# Fitting a nanobody to YukD

The site on YukD, from Eubacteriales, posed a problem of mixed chemistry. Its loops placed aromatic and aliphatic side chains beside acidic ones, so a binder had to cover greasy surface while accommodating nearby charge. Our binder was a nanobody of 119 residues.

Target: MEKILAEISVPAIGKSYDVFLPKSITVAQAIRMLNQVFEGLNTEYFKDASEMFLCDKDNGVIYNPEEQIWETRITNGSKLLLI

Starting nanobody: QVQLVESGGGLVQAGGSLRLSCAASGYTFSIVFVGWYRQAPGKERELVAGIRVRSGSTYYADSVKGRFTISRDNAKNTVYLQMNSLKPEDTAVYYCAAIDVLRRFQEYWGQGTQVTVSS

Structure prediction before any mutation:
């Protein structure tokens, strides 16, 4: 499975993580995957993945949840926000 | 359809304050996120602050944290950006944008309001 390596900043917990994202999953699936990792840290904020967004950290573009990662501009070295 | 109109921009001296408004009209019931963006001449547009409509959770860029506050008045369908302790580097056109999930993922953008901070 092809993957990309992205840095994901999570403002709700004040930390950033290097994460491998499979290219073939949707942005929505990526958010759910990330949300499961963080739910144990702050259950109220991460409770509903459908209210969360993945966006480009530099220009603020919010990625369409229905697109697969390979369909977006997300690539190796991308800096992303989970908000 | 959703229409967004920004207001409240202007010229202000460094250290001053402005309050931007983003008034939404049309079918706004499925808006889930509203963000304030800015674009300075020769620079890329950046997300400055955002608010999740349902939870009320907020986001701020590091460059404005502690100085800017985003808030929402549900009754008026209006999102505000209170900008305090303004600096010349805050000079930009400020845009609001809204994310609608009714017909999948749809972005709506306002036309922008100029903020100019003189030293």
């Amino acid at each position: 499975m092809e993957k990309i390596l992205a840095e994901i900043s999570v403002p709700a917990i004040g930390k950033s993580y290097d994460v491998f994202l499979p290219k073939s999953i949707t942005v929505a699936q990526a958010i759910r995957m990330l949300n499961q990792v963080f739910e144990g840290l702050n259950t109220e904020y991460f409770k509903d993945a459908s209210e969360m967004f993945l966006c480009d950290k530099d220009n603020g573009v919010i990625y369409n949840p229905e697109e697969q990662i390979w369909e977006t501009r997300i690539t190796n070295g991308s800096k992303l926000l989970l908000i | 359809q959703v229409q967004l109109v920004e207001s409240g921009g202007g010229l202000v001296q460094a250290g001053g304050s402005l309050r931007l408004s983003c008034a939404a009209s049309g079918y706004t019931f499925s808006i889930v996120f509203v963000g304030w963006y800015r674009q300075a001449p020769g620079k890329e547009r950046e997300l400055v602050a955002g608010i999740r409509v349902r939870s009320g959770s907020t986001y701020y860029a590091d460059s404005v944290k502690g100085r800017f506050t985003i808030s929402r008045d549900n009754a008026k369908n209006t999102v505000y950006l209170q900008m305090n302790s303004l600096k010349p580097e805050d000079t930009a056109v400020y845009y609001c944008a809204a994310i609608d999930v009714l017909r999948r993922f749809q972005e709506y953008w306002g036309q922008g309001t100029q903020v100019t901070v003189s030293s």

Numbering runs sequentially along each chain, rather than by an antibody scheme. Every structure and binding change here was computed by a predictive model, and none was measured. Each trial began from the best design so far, the incumbent.

## 1. Phe105Arg

We began in the binder's CDR3, where Phe105 rested against target Ile62, Asn64 and Pro65. Against the incumbent, Phe105Arg came out worse in predicted binding. The model could not place the variant reliably. A flexible, charged chain probably made a poor cover for isoleucine and proline.

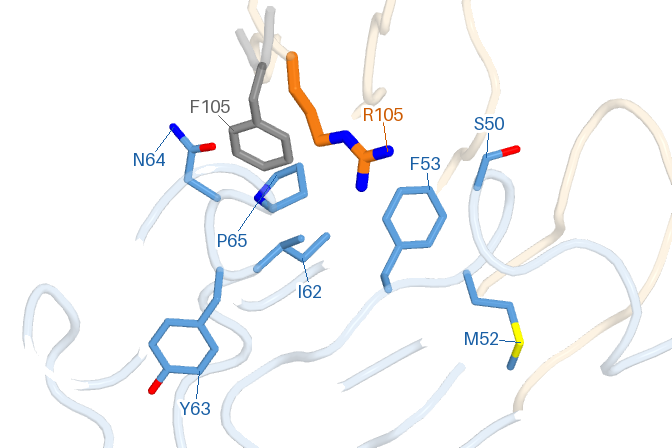
Phe105Arg near target Ile62, Asn64 and Pro65, with the old side chain gray, the new one orange and target residues blue. Only one of the repeated predictions is pictured each time, with dashes for its possible hydrogen bonds; a bond that most other predictions lack is treated as absent in the text.

## 2. Phe105Ile

Isoleucine next replaced the same ring over target Ile62, Asn64 and Pro65. Phe105Ile rendered the binder less potent in the prediction, again with an uncertain pose. Hydrophobicity alone seemed insufficient; the ring's broad, flat face may have mattered.

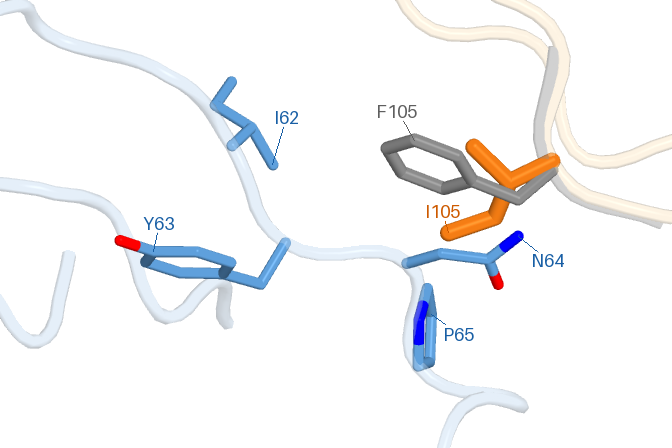
Phe105Ile, laid onto the earlier pose, beside target Ile62, Tyr63, Asn64 and Pro65.

## 3. Phe33Thr

In CDR1, binder Phe33 touched a hydrophobic cluster of target Phe53, Ile62 and Ile83. The Phe33Thr change was predicted to hurt binding. No dependable pose emerged, but threonine was plausibly too small and polar for those neighbors.

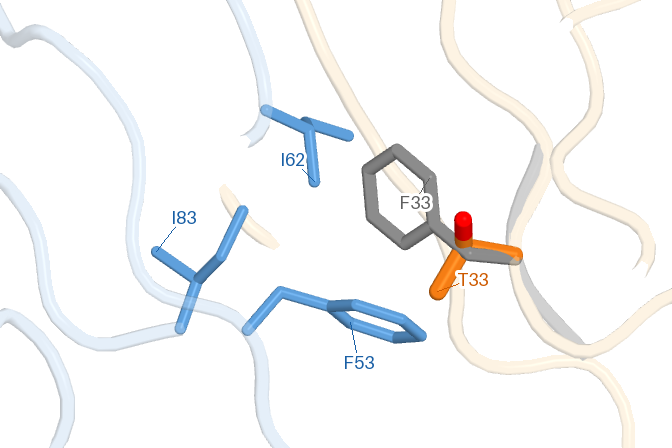
Phe33Thr, laid onto the earlier pose, with target Phe53, Ile62 and Ile83.

## 4. Arg104Tyr

Binder Arg104, in CDR3, formed a salt bridge with target Glu66. The Arg104Tyr variant was compared with the incumbent, and its predicted binding was judged worse. Its placement was unresolved. Losing the charge pair was one possible cause, and accommodating a rigid ring another.

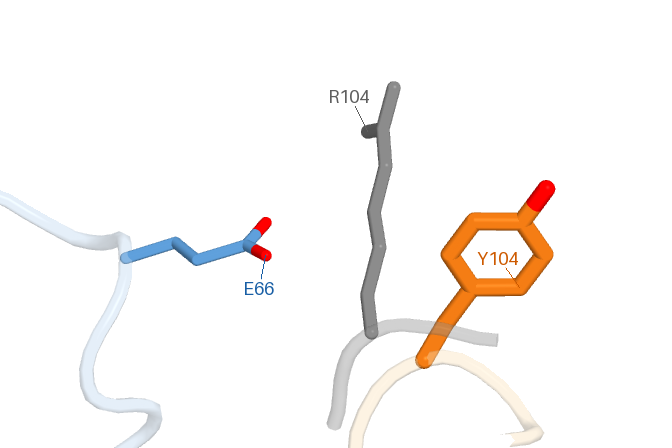
Arg104Tyr beside target Glu66.

## 5. Ile31Lys, Val32Thr and Val101Thr

Three substitutions came together: Ile31Lys and Val32Thr in CDR1, and Val101Thr in CDR3. Of the old residues, only Val32 steadily touched the target, at Phe53. Relative to the incumbent, predicted binding was far better, and all three were carried forward.

Lys31 formed a salt bridge with target Asp48, hydrogen-bonded to Ser50 and leaned on Glu51. Thr101 hydrogen-bonded to the backbone of target Ser50 and met Phe53. Thr32 made no lasting contact, and binder Arg104 lost its bridge to Glu66. The polar additions plausibly suited this acidic stretch, though no single substitution could claim the gain.

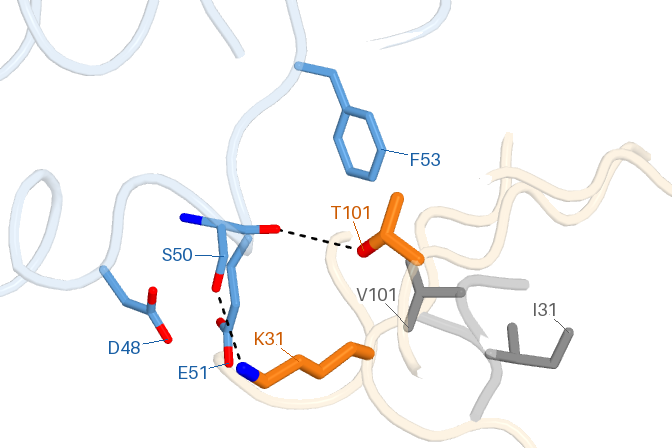
Ile31Lys and Val101Thr, with the old binder laid onto the new pose, near target Asp48, Ser50, Glu51 and Phe53.

## 6. Phe33Trp

Tryptophan now replaced binder Phe33, which lay against target Phe53, Ile62 and Ile83. In the model, Phe33Trp rendered the binder far less potent, and no pose could be trusted. Taken with threonine, this suggested a space that wanted hydrophobic bulk but had little room for a double ring.

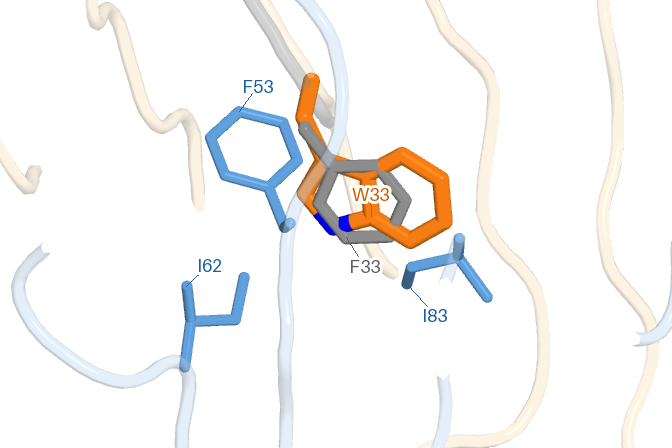
Phe33Trp among target Phe53, Ile62 and Ile83.

## 7. Ser57Tyr

In CDR2, the binder's small Ser57 touched target Tyr45. The Ser57Tyr change was predicted to help binding, and we kept it. Tyrosine retained that contact and also reached target Glu44, so the larger side chain probably covered surface that serine had left open.

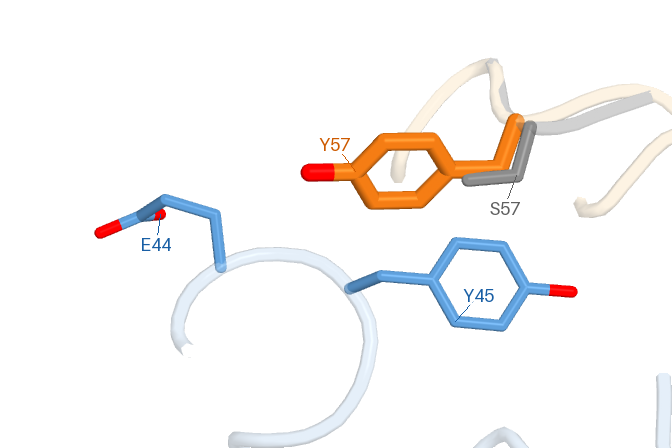
Ser57Tyr beside target Glu44 and Tyr45.

## 8. Arg54Asp

Also in CDR2, binder Arg54 formed a salt bridge with target Glu51. When Arg54Asp was assessed against the incumbent, its computed binding was judged far worse. Aspartate put a negative charge near Glu51, making repulsion the likely cause. Binder Arg52 also lost hold of target Tyr45, and a new bridge from binder Lys31 to Glu51 did not compensate.

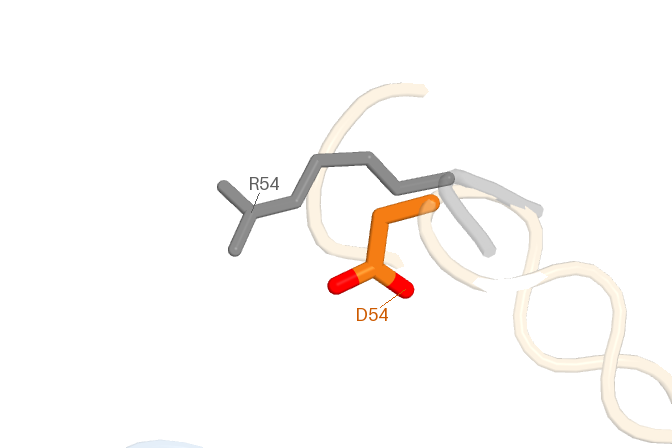
Arg54Asp, with the old binder laid onto the new pose and no target residue close enough to draw.

## 9. Thr101Met

Binder Thr101 by now lay against target Phe53 and Pro65. With Thr101Met, predicted binding fell below the incumbent's. Methionine kept Phe53 but lost Pro65, while binder Ile99 slipped off Phe53. A long, flexible chain perhaps fitted less neatly than compact threonine.

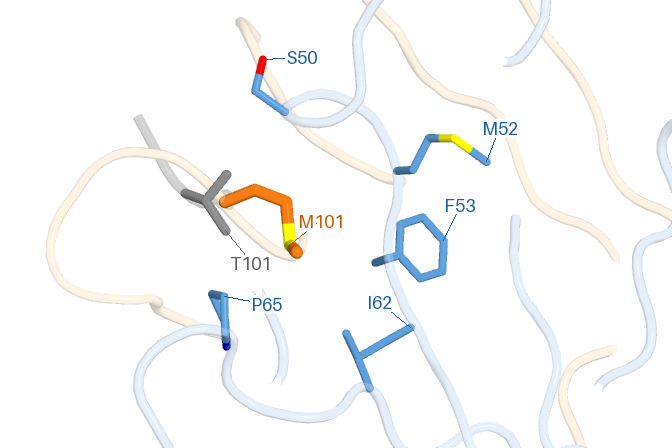
Thr101Met near target Phe53, Ile62 and Pro65.

## 10. Tyr59Ile

The ring of binder Tyr59, in CDR2, spanned target Pro11, Leu81 and Ile83. Tyr59Ile rendered the binder far less potent by prediction. Isoleucine reached only Ile83, and binder Arg52 lost its hydrogen bond to the backbone of target Tyr45. The shorter side chain apparently could not bridge this patch.

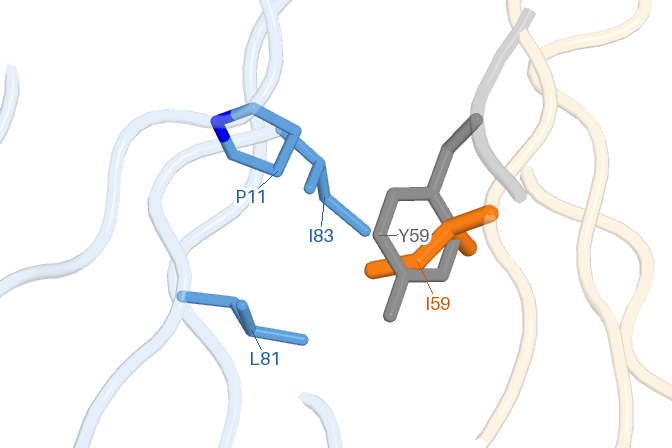
Tyr59Ile with target Pro11, Leu81 and Ile83.

## 11. Phe29Thr

Binder Phe29, in CDR1, had no persistent contact with the target. The Phe29Thr change helped modelled binding and joined the incumbent. Threonine made no steady contact either, and binder Ile99 lost touch with target Phe53. The contacts did not explain the gain; an effect on loop shape was only a guess.

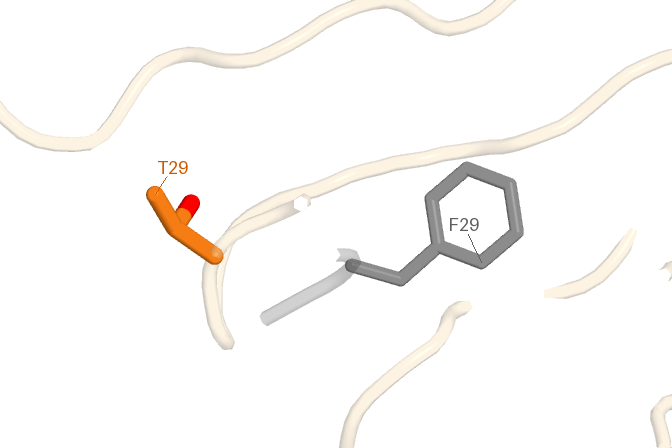
Phe29Thr, with the old binder laid onto the new pose and no target residue near enough to show.

## 12. Phe33Ile

We returned to binder Phe33, still against target Phe53, Ile62 and Ile83. Set beside the incumbent, Phe33Ile was judged about equivalent in predicted binding, and phenylalanine stayed. Isoleucine held Phe53 and Ile83 but gave up Ile62. Although the backgrounds differed, the variants here suggested a need for a moderately sized hydrophobe, aromatic or not.

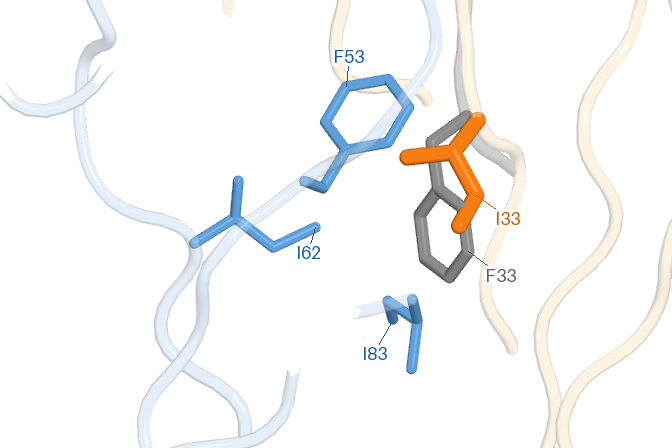
Phe33Ile among target Phe53, Ile62 and Ile83.

## 13. Lys31Ile, Tyr57Lys and Thr101Ile

This trial combined Lys31Ile, Tyr57Lys and Thr101Ile. Beforehand, Lys31 hydrogen-bonded to target Ser50, Tyr57 touched Glu44 and Tyr45, and Thr101 met Phe53 and Pro65. Against the incumbent, the combination was predicted to be far worse.

Ile31 made no steady contact, Lys57 kept only Tyr45, and Ile101 preserved both of threonine's partners. Binder Arg52 also lost its bond to the backbone of target Glu51. Weaker polar anchoring may have contributed, but the substitutions' effects could not be separated.

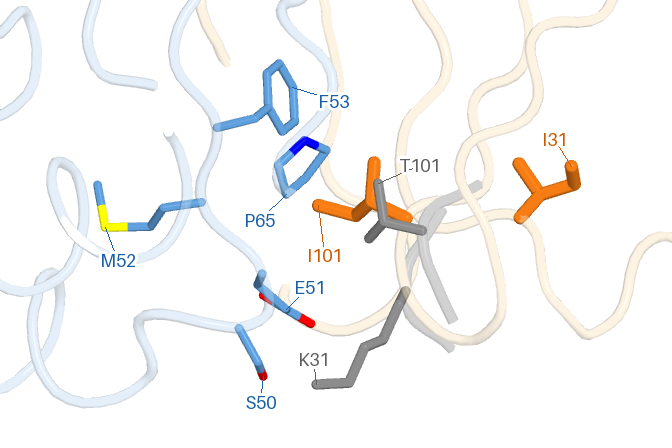
Thr101Ile and Lys31Ile near target Ser50, Glu51, Phe53 and Pro65.

## 14. Lys31Ile, Tyr57Ser and Phe105Val

Here Lys31Ile came with Tyr57Ser and Phe105Val. Lys31 had bonded to target Ser50, Tyr57 had touched Glu44 and Tyr45, and Phe105 had covered Ile62 through Pro65. Together they rendered the binder far less potent in the calculation, leaving no credible pose. Removing both rings agreed with earlier setbacks or preferences at those positions, though no one substitution could be blamed.

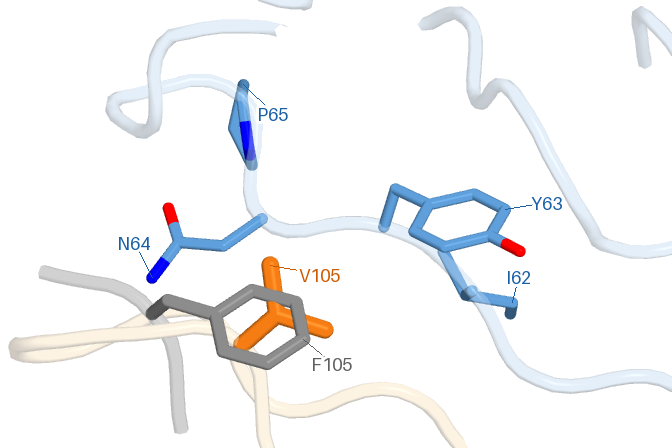
Phe105Val beside target Ile62, Tyr63, Asn64 and Pro65.

## 15. Arg54His

Binder Arg54 still lay against target Glu51 and paired with its charge. The Arg54His change was roughly neutral for predicted binding, so arginine remained. Histidine touched Glu51 without a salt bridge. Given the aspartate result, avoiding negative charge seemed more important than supplying positive charge.

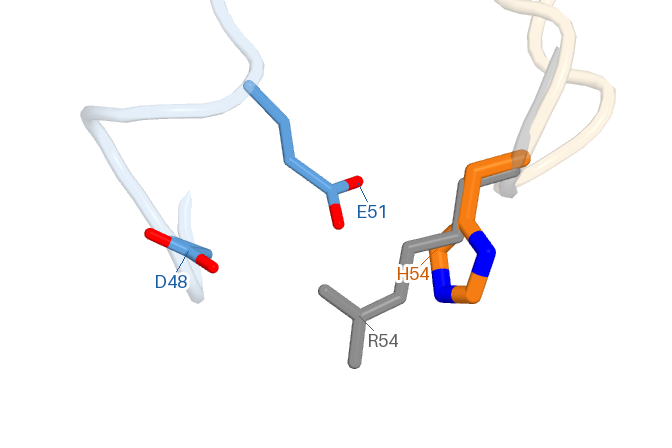
Arg54His near target Asp48 and Glu51.

## 16. Arg52Asn

In CDR2, binder Arg52 touched target Tyr45, Glu51 and Met52, hydrogen-bonding to Tyr45 and the Glu51 backbone. The Arg52Asn variant was weighed against the incumbent; its predicted binding was judged better, and it was kept.

Asparagine hydrogen-bonded to the backbones of target Glu51 and Ile83 and nestled against Ile83. Binder Tyr57 shifted from Tyr45 to Pro11, while binder Tyr59 released Pro11 and Ile83. Framework Leu47 gained a backbone-to-backbone bond with target Asp58 and contact with Gly60. The short amide probably let the binder settle differently, with more backbone hydrogen bonding.

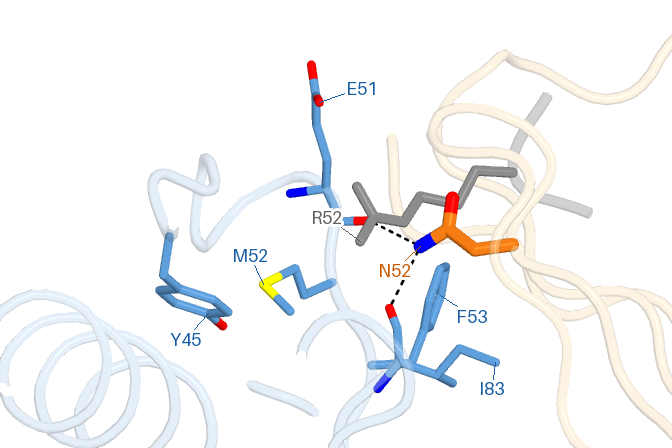
Arg52Asn with target Tyr45, Glu51, Met52, Phe53 and Ile83.

## What this target wanted

The best design carried Phe29Thr, Ile31Lys, Val32Thr, Arg52Asn, Ser57Tyr and Val101Thr. Its modelled interface was confident, and its predicted binding far better than the start's.

Final nanobody: QVQLVESGGGLVQAGGSLRLSCAASGYTTSKTFVGWYRQAPGKERELVAGINVRSGYTYYADSVKGRFTISRDNAKNTVYLQMNSLKPEDTAVYYCAAIDTLRRFQEYWGQGTQVTVSS

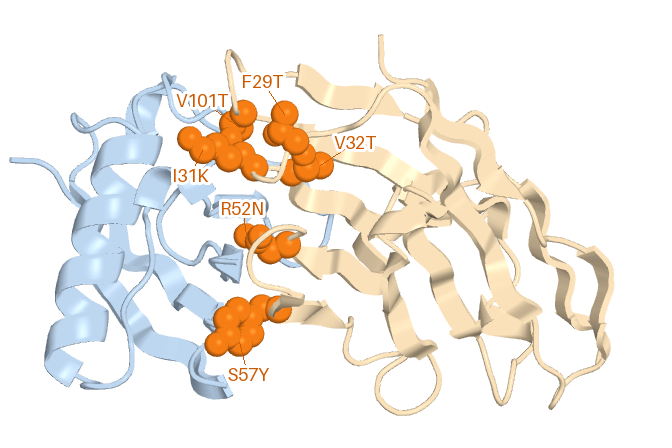
The final complex, with the target pale blue, the binder pale orange and side chains that differ from the start as orange spheres.

The predictions favored a carefully sized hydrophobic center: phenylalanine or isoleucine at binder position 33 against target Phe53 and Ile83, and phenylalanine at 105 over Ile62, Asn64 and Pro65. They favored compact threonine at binder 101, beside target Phe53 and Pro65. Tyrosines were preferred at binder 57 and 59, the former finally meeting target Pro11, Ala12 and Lys47, the latter Lys57 and Leu81.

Around that center, they favored asparagine at binder 52 for backbone hydrogen bonds, and arginine or histidine at 54 facing target Glu51. Binder Lys31 also ended beside Glu51, and framework Tyr37 and Leu47 held the target's backbone at Gly60 and Asp58, though none of these was tested alone. Threonine was preferred at binder 29 for reasons unknown.

The predictions argued against negative charge at binder 54, threonine or tryptophan at 33, methionine at 101, tyrosine at 104, and giving up the rings at 59 or 105.